The starting design is a nanobody, docked against a bacterial DUF4258 domain-containing protein through all three of its CDR loops and part of its framework.

The target: MAKKKEYFLTEHAKEEAIRRGIPLKLIDEVIQSPEQIVSTYSNRKIYQSRIEFDDKLYLVRIIVEETSPLTVITVYRTSNIKKYWSDEA

The starting nanobody: QVQLQESGGGLVQAGGSLRLSCAASGSSVSDLEIGWYRQAPGKQRELVAVIFSRITFYADSVKGRFTISRDNAKNTVYLQMDSLRPEDTAVYYCNAVDFLNKLREYWGQGTQVTVSS

Computed backbone of the complex, before any changes:
Amino acid sequence: MAKKKEYFLTEHAKEEAIRRGIPLKLIDEVIQSPEQIVSTYSNRKIYQSRIEFDDKLYLVRIIVEETSPLTVITVYRTSNIKKYWSDEA
Amino acid sequence: QVQLQESGGGLVQAGGSLRLSCAASGSSVSDLEIGWYRQAPGKQRELVAVIFSRITFYADSVKGRFTISRDNAKNTVYLQMDSLRPEDTAVYYCNAVDFLNKLREYWGQGTQVTVSS
């Protein structure tokens, strides 16, 4: 088993998780075992996975700064999976 | 200050059913994100199901067989486990995250589920 990634959530990320109804247990699952990690313009990366909530499939996207430990900047979910899904997946 | 007590485990034949209970005290289950994890001998603990607000989640290995639910009057979360298989054998743990108390995490002591073939 690969080493467990260490991370923390900013206060903003915690507030967004609550507001958007994204369980913290699922955020942890995505950080530890993302289906995709998408690079961005800066030090930020997007860890993302397709997860079924309440009989509907969503893409859970977690914006992360690659600090040590990792910093979770914000989170959200979208049903518009095709818009954000990487072609190589 | 949240305390969790699991119950309902036991020995059951494959194809059978069990209902696990996670009784909470110290906070309302409506304010908690509650999930079930399980751990088989020699394996890592894995997430089975989550309930928070109107949101539920199930691991792929249990979808369609397990149902998580909440009874606010009894301050208890249930895991209904149907069509049990030998590979469901594990210690099942209840875990709560308290959104009103800085996301503090609480674990129960676990309840053994054994499914015989």

Numbering runs sequentially along each chain, not by an antibody scheme. Every structure and every change in binding here is computed, and none has been confirmed by measurement.

The nanobody's Glu33, Tyr37, Leu47, Val50 and Asn95 gather around the target's Lys25, near the start of a helix. Ile55, Thr56 and Phe57 in CDR2 reach the target's stretch from Ile51 to Asp54, while Phe99 and Leu103 in CDR3 lie against its Leu24.

Would a mutant carrying D31I, I34V and L100N outcompete the starting design? Yes, plausibly it would, and it becomes the working design. Binder positions 31 and 100 make no lasting contact before or after, and position 34 only grazes the target's Lys25. Elsewhere, CDR3 gains packing on the target's Leu9, Ala17 and Leu24, while the binder's Glu33 loses a hydrogen bond from its backbone. The benefit may be indirect, and no single replacement can take the credit.

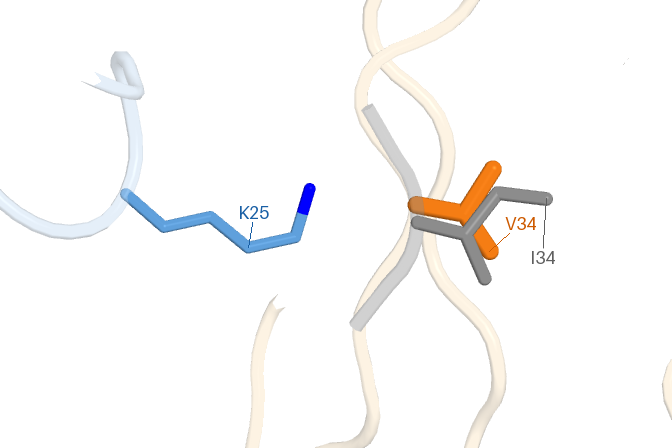
I34V beside the target's Lys25, with the old side chain gray, the new one orange and the target blue. These views use one predicted model apiece and draw its polar contacts as dashes; the discussion ignores those that don't recur across predictions.

What happens to binding if we go with F57N, in CDR2? It is predicted to get much weaker. Phe57 rests on the target's Leu26 and Ile51, and with asparagine there, no reliable docking emerges. A small polar amide probably covers that greasy patch too poorly.

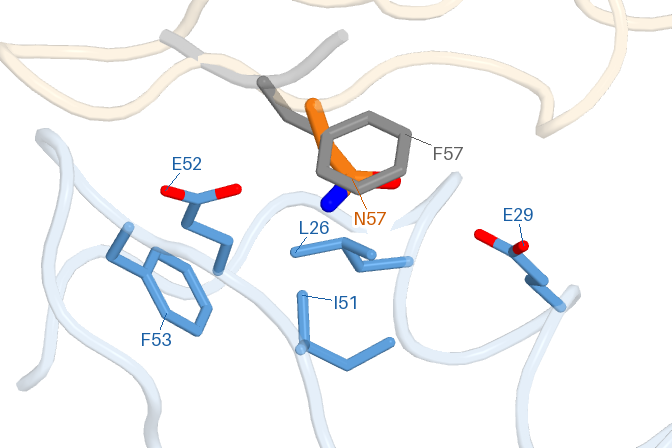
F57N with the target's Leu26, Glu29, Ile51, Glu52 and Phe53.

Is T56D, next door, good or bad for binding? Bad, the prediction says. Thr56 hydrogen-bonds to the target's Asp54, whereas aspartate sets one negative charge beside another. Repulsion is the likely cost, and some packing around the target's Lys25 goes too.

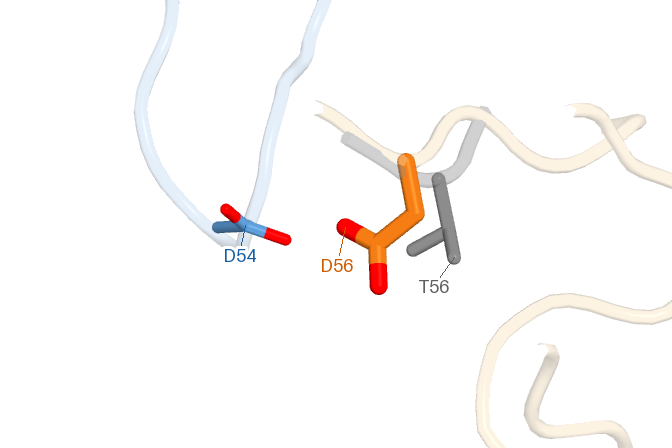
T56D beside the target's Asp54.

Does the F52S mutant gain or lose affinity? Neither; predicted affinity is about the same, so we keep phenylalanine. Its CDR2 ring lies across the target's Gly21, Ile22 and Pro23, which serine no longer holds. The binder's Glu33 regains its backbone hydrogen bond, but other packing is lost, and the contacts do not explain why the ring is so little missed.

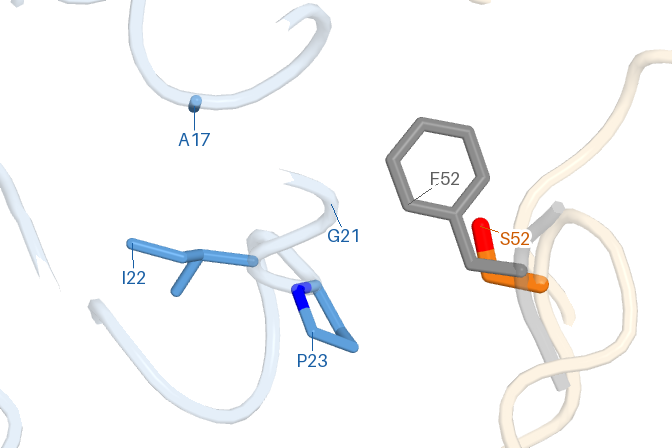
F52S with the target's Ala17, Gly21, Ile22 and Pro23.

Is the N95I mutant predicted to bind more strongly? No, it appears to bind far more weakly. Asn95, at the base of CDR3, packs against the target's Lys25 and hydrogen-bonds to it; the mutant finds no convincing pose. Isoleucine's branched hydrocarbon presumably makes a poor neighbor for the lysine's charged tip.

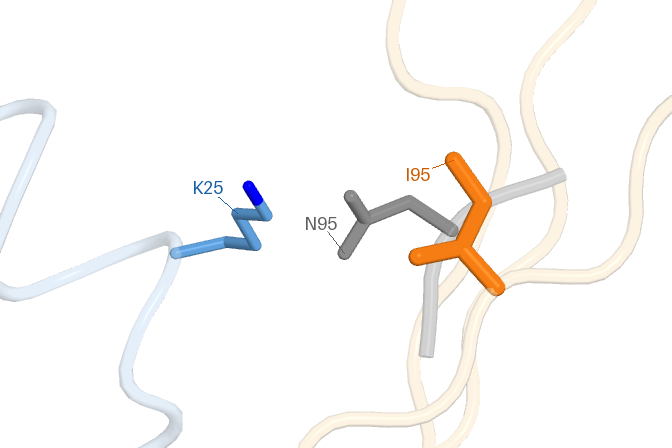
N95I beside the target's Lys25.

Does the F57Y mutant bind less well than the working design? No, it is expected to bind about as well. Tyrosine covers the target's Leu26 and Ile51 just as phenylalanine does, and its hydroxyl picks up no partner. Phe57 stays.

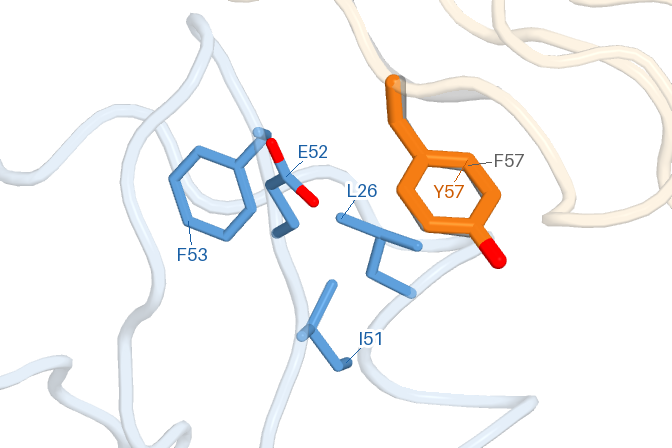
F57Y with the target's Leu26, Ile51, Glu52 and Phe53.

Would G35R, in CDR1, outcompete the working design? Plausibly not; they look evenly matched. Gly35 scarcely reaches the target's Lys25, and arginine packs against it. But the binder's Glu33 and Tyr37 lose their packing on that lysine, and Glu33 its salt bridge. This looks like an even trade, and glycine remains.

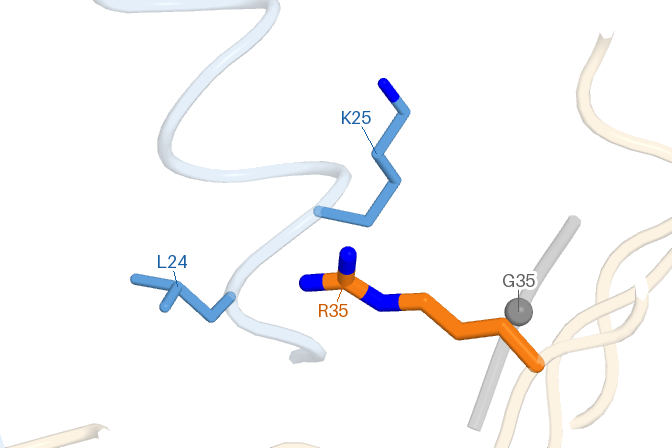
G35R with the target's Leu24 and Lys25.

What happens if we combine E33L, F57I and L103T? Predicted binding falls sharply, and the complex cannot be placed with confidence. Glu33 had hydrogen-bonded to the backbone of the target's Leu24 and Lys25, Phe57 had covered its Leu26 and Ile51, and Leu103 its Leu9 and Lys14. With every CDR altered, this mutant cannot tell us which loss matters.

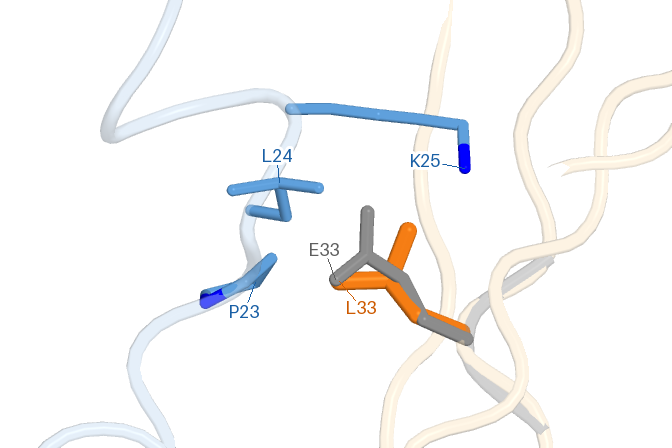
E33L, laid onto the earlier design's pose, with the target's Pro23, Leu24 and Lys25.

Is E33K, on its own, good or bad for binding? Very bad, by prediction, with no dependable pose. In CDR1, Glu33 packs on the target's Pro23, Leu24 and Lys25, accepts backbone hydrogen bonds and forms a salt bridge with Lys25. Lysine cannot accept those bonds, and would bring positive charge toward positive charge.

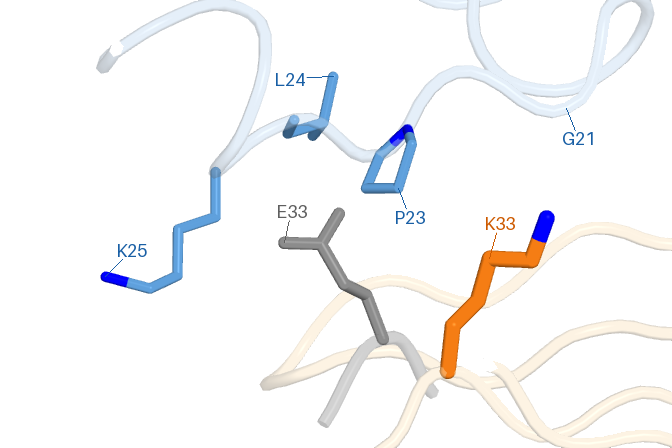
E33K with the target's Gly21, Pro23, Leu24 and Lys25.

Does the E33I mutant gain or lose affinity? It is predicted to lose a great deal, again without a trustworthy pose. Isoleucine is uncharged, so repulsion cannot be the whole story here. The first turn of a helix exposes backbone NH groups, and Glu33 probably caps them at the target's Leu24 and Lys25, which neither isoleucine nor lysine can do.

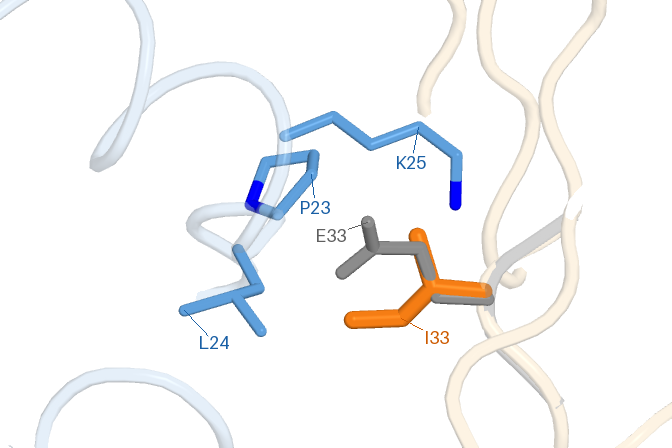
E33I, laid onto the earlier design's pose, with the target's Pro23, Leu24 and Lys25.

Is the I55S mutant predicted to bind more strongly? Yes, it appears to, and it becomes the working design. Ile55 in CDR2 leans on the target's Gly21, Phe53 and Arg77. Serine gives up that packing and hydrogen-bonds to Arg77. Beside a charged guanidinium group, a small hydroxyl seems worth more than hydrophobic bulk.

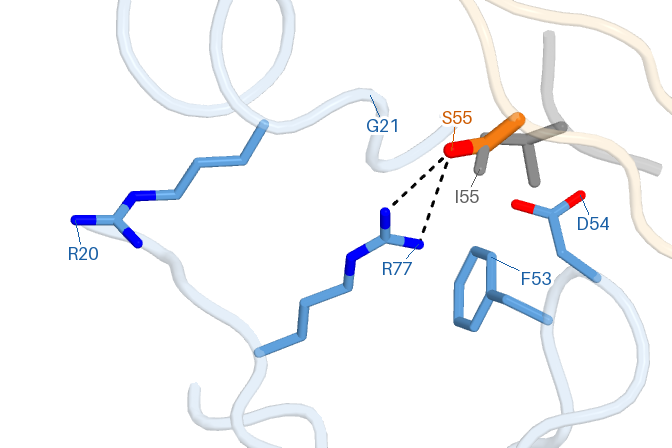
I55S with the target's Arg20, Gly21, Phe53, Asp54 and Arg77.

Does the V50E mutant bind less well than this working design? Yes, less well, as modelled. Val50 in CDR2 touches the target's Pro23 and Lys25. We might expect a salt bridge from glutamate, but it keeps only the proline contact. The binder's Ser55 also loses Arg77, and its Phe57 loses Leu26, suggesting that the longer, charged side chain unsettles the loop.

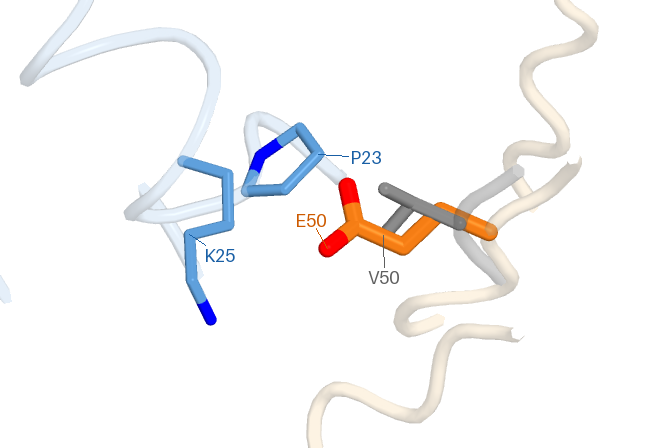
V50E with the target's Pro23 and Lys25.

Would L103G, in CDR3, outcompete the working design? No, it would plausibly lose by a wide margin. Leu103 nestles against the target's Leu9, Lys14 and Leu24, and glycine holds none of them. The binder's Ser55 loses its bond to Arg77 as well. Leaving that largely nonpolar surface uncovered is the likely penalty, perhaps along with a floppier loop.

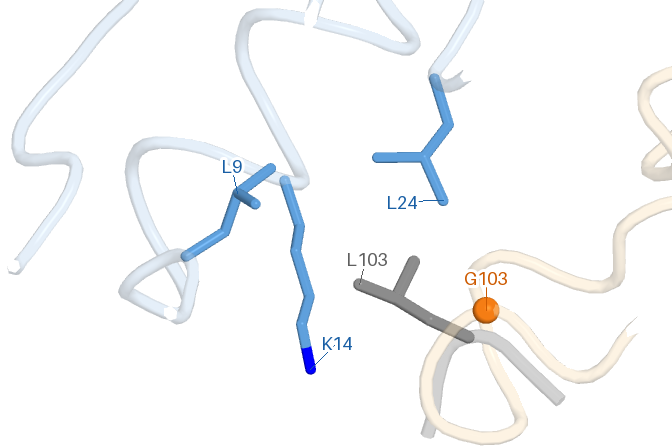
L103G with the target's Leu9, Lys14 and Leu24.

What happens to binding with F57I alone? Nothing really; it is predicted to be roughly unchanged, and we do not adopt it. Isoleucine keeps the target's Leu26 and swaps Ile51 for Pro23 and Phe53, while the binder's Glu33, Leu47 and Asn95 lose contacts with Lys25. So a ring seems optional, and F57I by itself is unlikely to explain the earlier collapse with E33L and L103T.

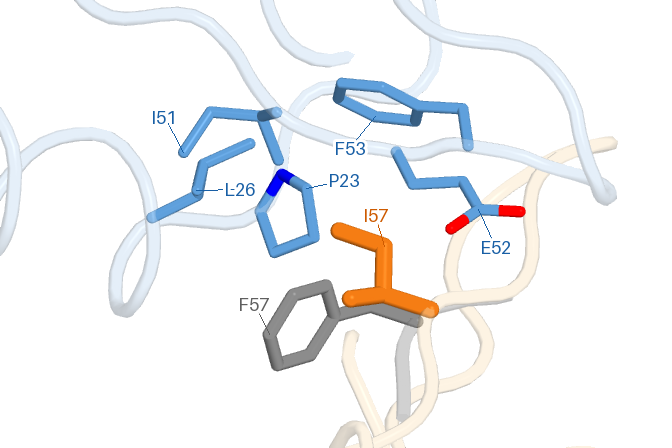
F57I with the target's Pro23, Leu26, Ile51, Glu52 and Phe53.

Are E33W, V50M and N95E together good or bad for binding? Very bad in the model, which settles on no credible pose. All three original residues contact the target's Lys25. Losing Glu33's backbone grip could be enough, judging from the single replacements there, but we cannot separate the effects.

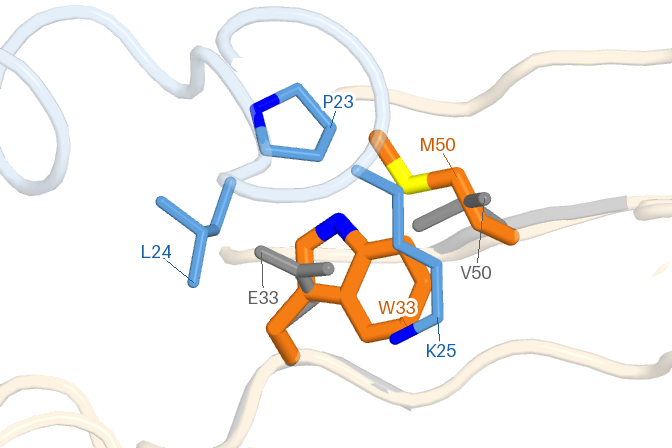
E33W and V50M, laid onto the earlier design's pose, with the target's Pro23, Leu24 and Lys25.

Does the F57H mutant gain or lose affinity? It gains predicted affinity, and we carry it forward. Histidine keeps phenylalanine's packing on the target's Leu26 and Ile51, adds Phe53, and hydrogen-bonds to the backbone of Glu52. It seems to offer enough surface for the patch, unlike asparagine, plus a well-placed polar atom that phenylalanine, tyrosine and isoleucine do not supply.

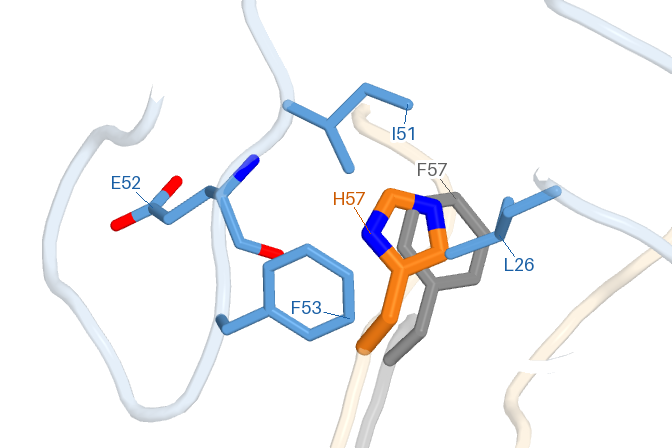
F57H with the target's Leu26, Ile51, Glu52 and Phe53.

Is a mutant with S53G, S55G and T56A predicted to bind more strongly? No, it appears to bind more weakly. These replacements strip CDR2 of hydroxyls. Position 53 loses its hydrogen bond to the backbone of the target's Ile18, and position 55 its bond to Arg77, now merely brushing Asp54. Ala56 holds Asp54 through its backbone alone. The polar bonds probably matter collectively, though their shares are unknown.

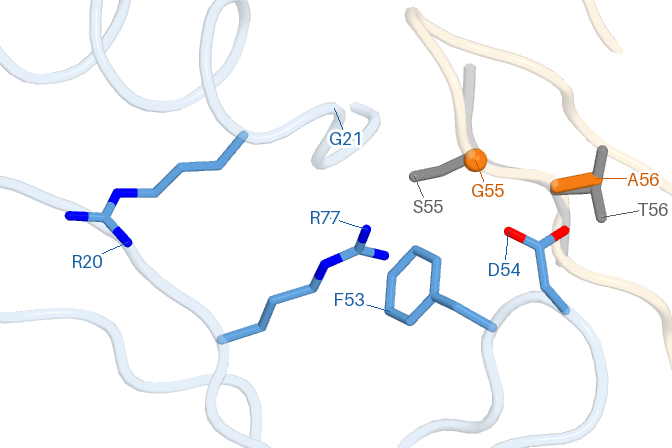
T56A and S55G with the target's Arg20, Gly21, Phe53, Asp54 and Arg77.

The best design overall therefore carries D31I, I34V, L100N, I55S and F57H. It is predicted to bind far better than the start, with a confidently modelled interface.

Its sequence: QVQLQESGGGLVQAGGSLRLSCAASGSSVSILEVGWYRQAPGKQRELVAVIFSRSTHYADSVKGRFTISRDNAKNTVYLQMDSLRPEDTAVYYCNAVDFNNKLREYWGQGTQVTVSS

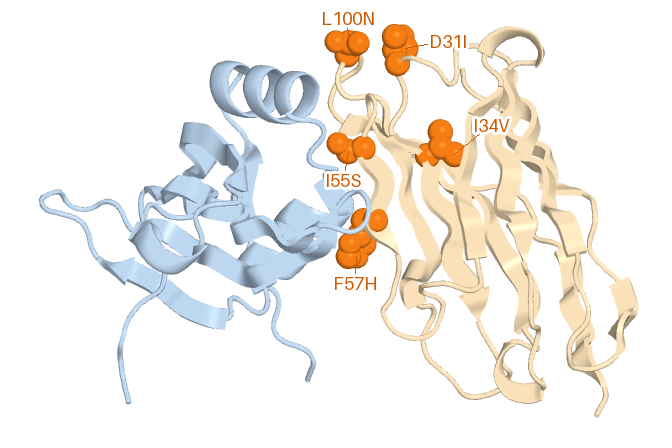
The final complex, with the target pale blue, the binder pale orange and the side chains that differ from the start as orange spheres.

So what does this target want from a binder? The predictions favor glutamate at binder position 33, bonded to the backbone of the target's Leu24 and Lys25. Its salt bridge seems dispensable, since in the final model the binder's Glu105 pairs with Lys25 instead. They favor leucine at 103, beside Phe99, covering the target's surface around Lys14 and Leu24. In CDR2 they favor small hydroxyl side chains facing the target's Ile18, Arg77 and Asp54, and histidine at 57, which both packs and hydrogen-bonds. Position 52 tolerates losing its ring.

They argue against hydrophobic or positive side chains at binder position 33, acids at 50 or 56, a small amide at 57 and glycine at 103. They also favor keeping asparagine over isoleucine at 95, although it makes no steady contact in the final model.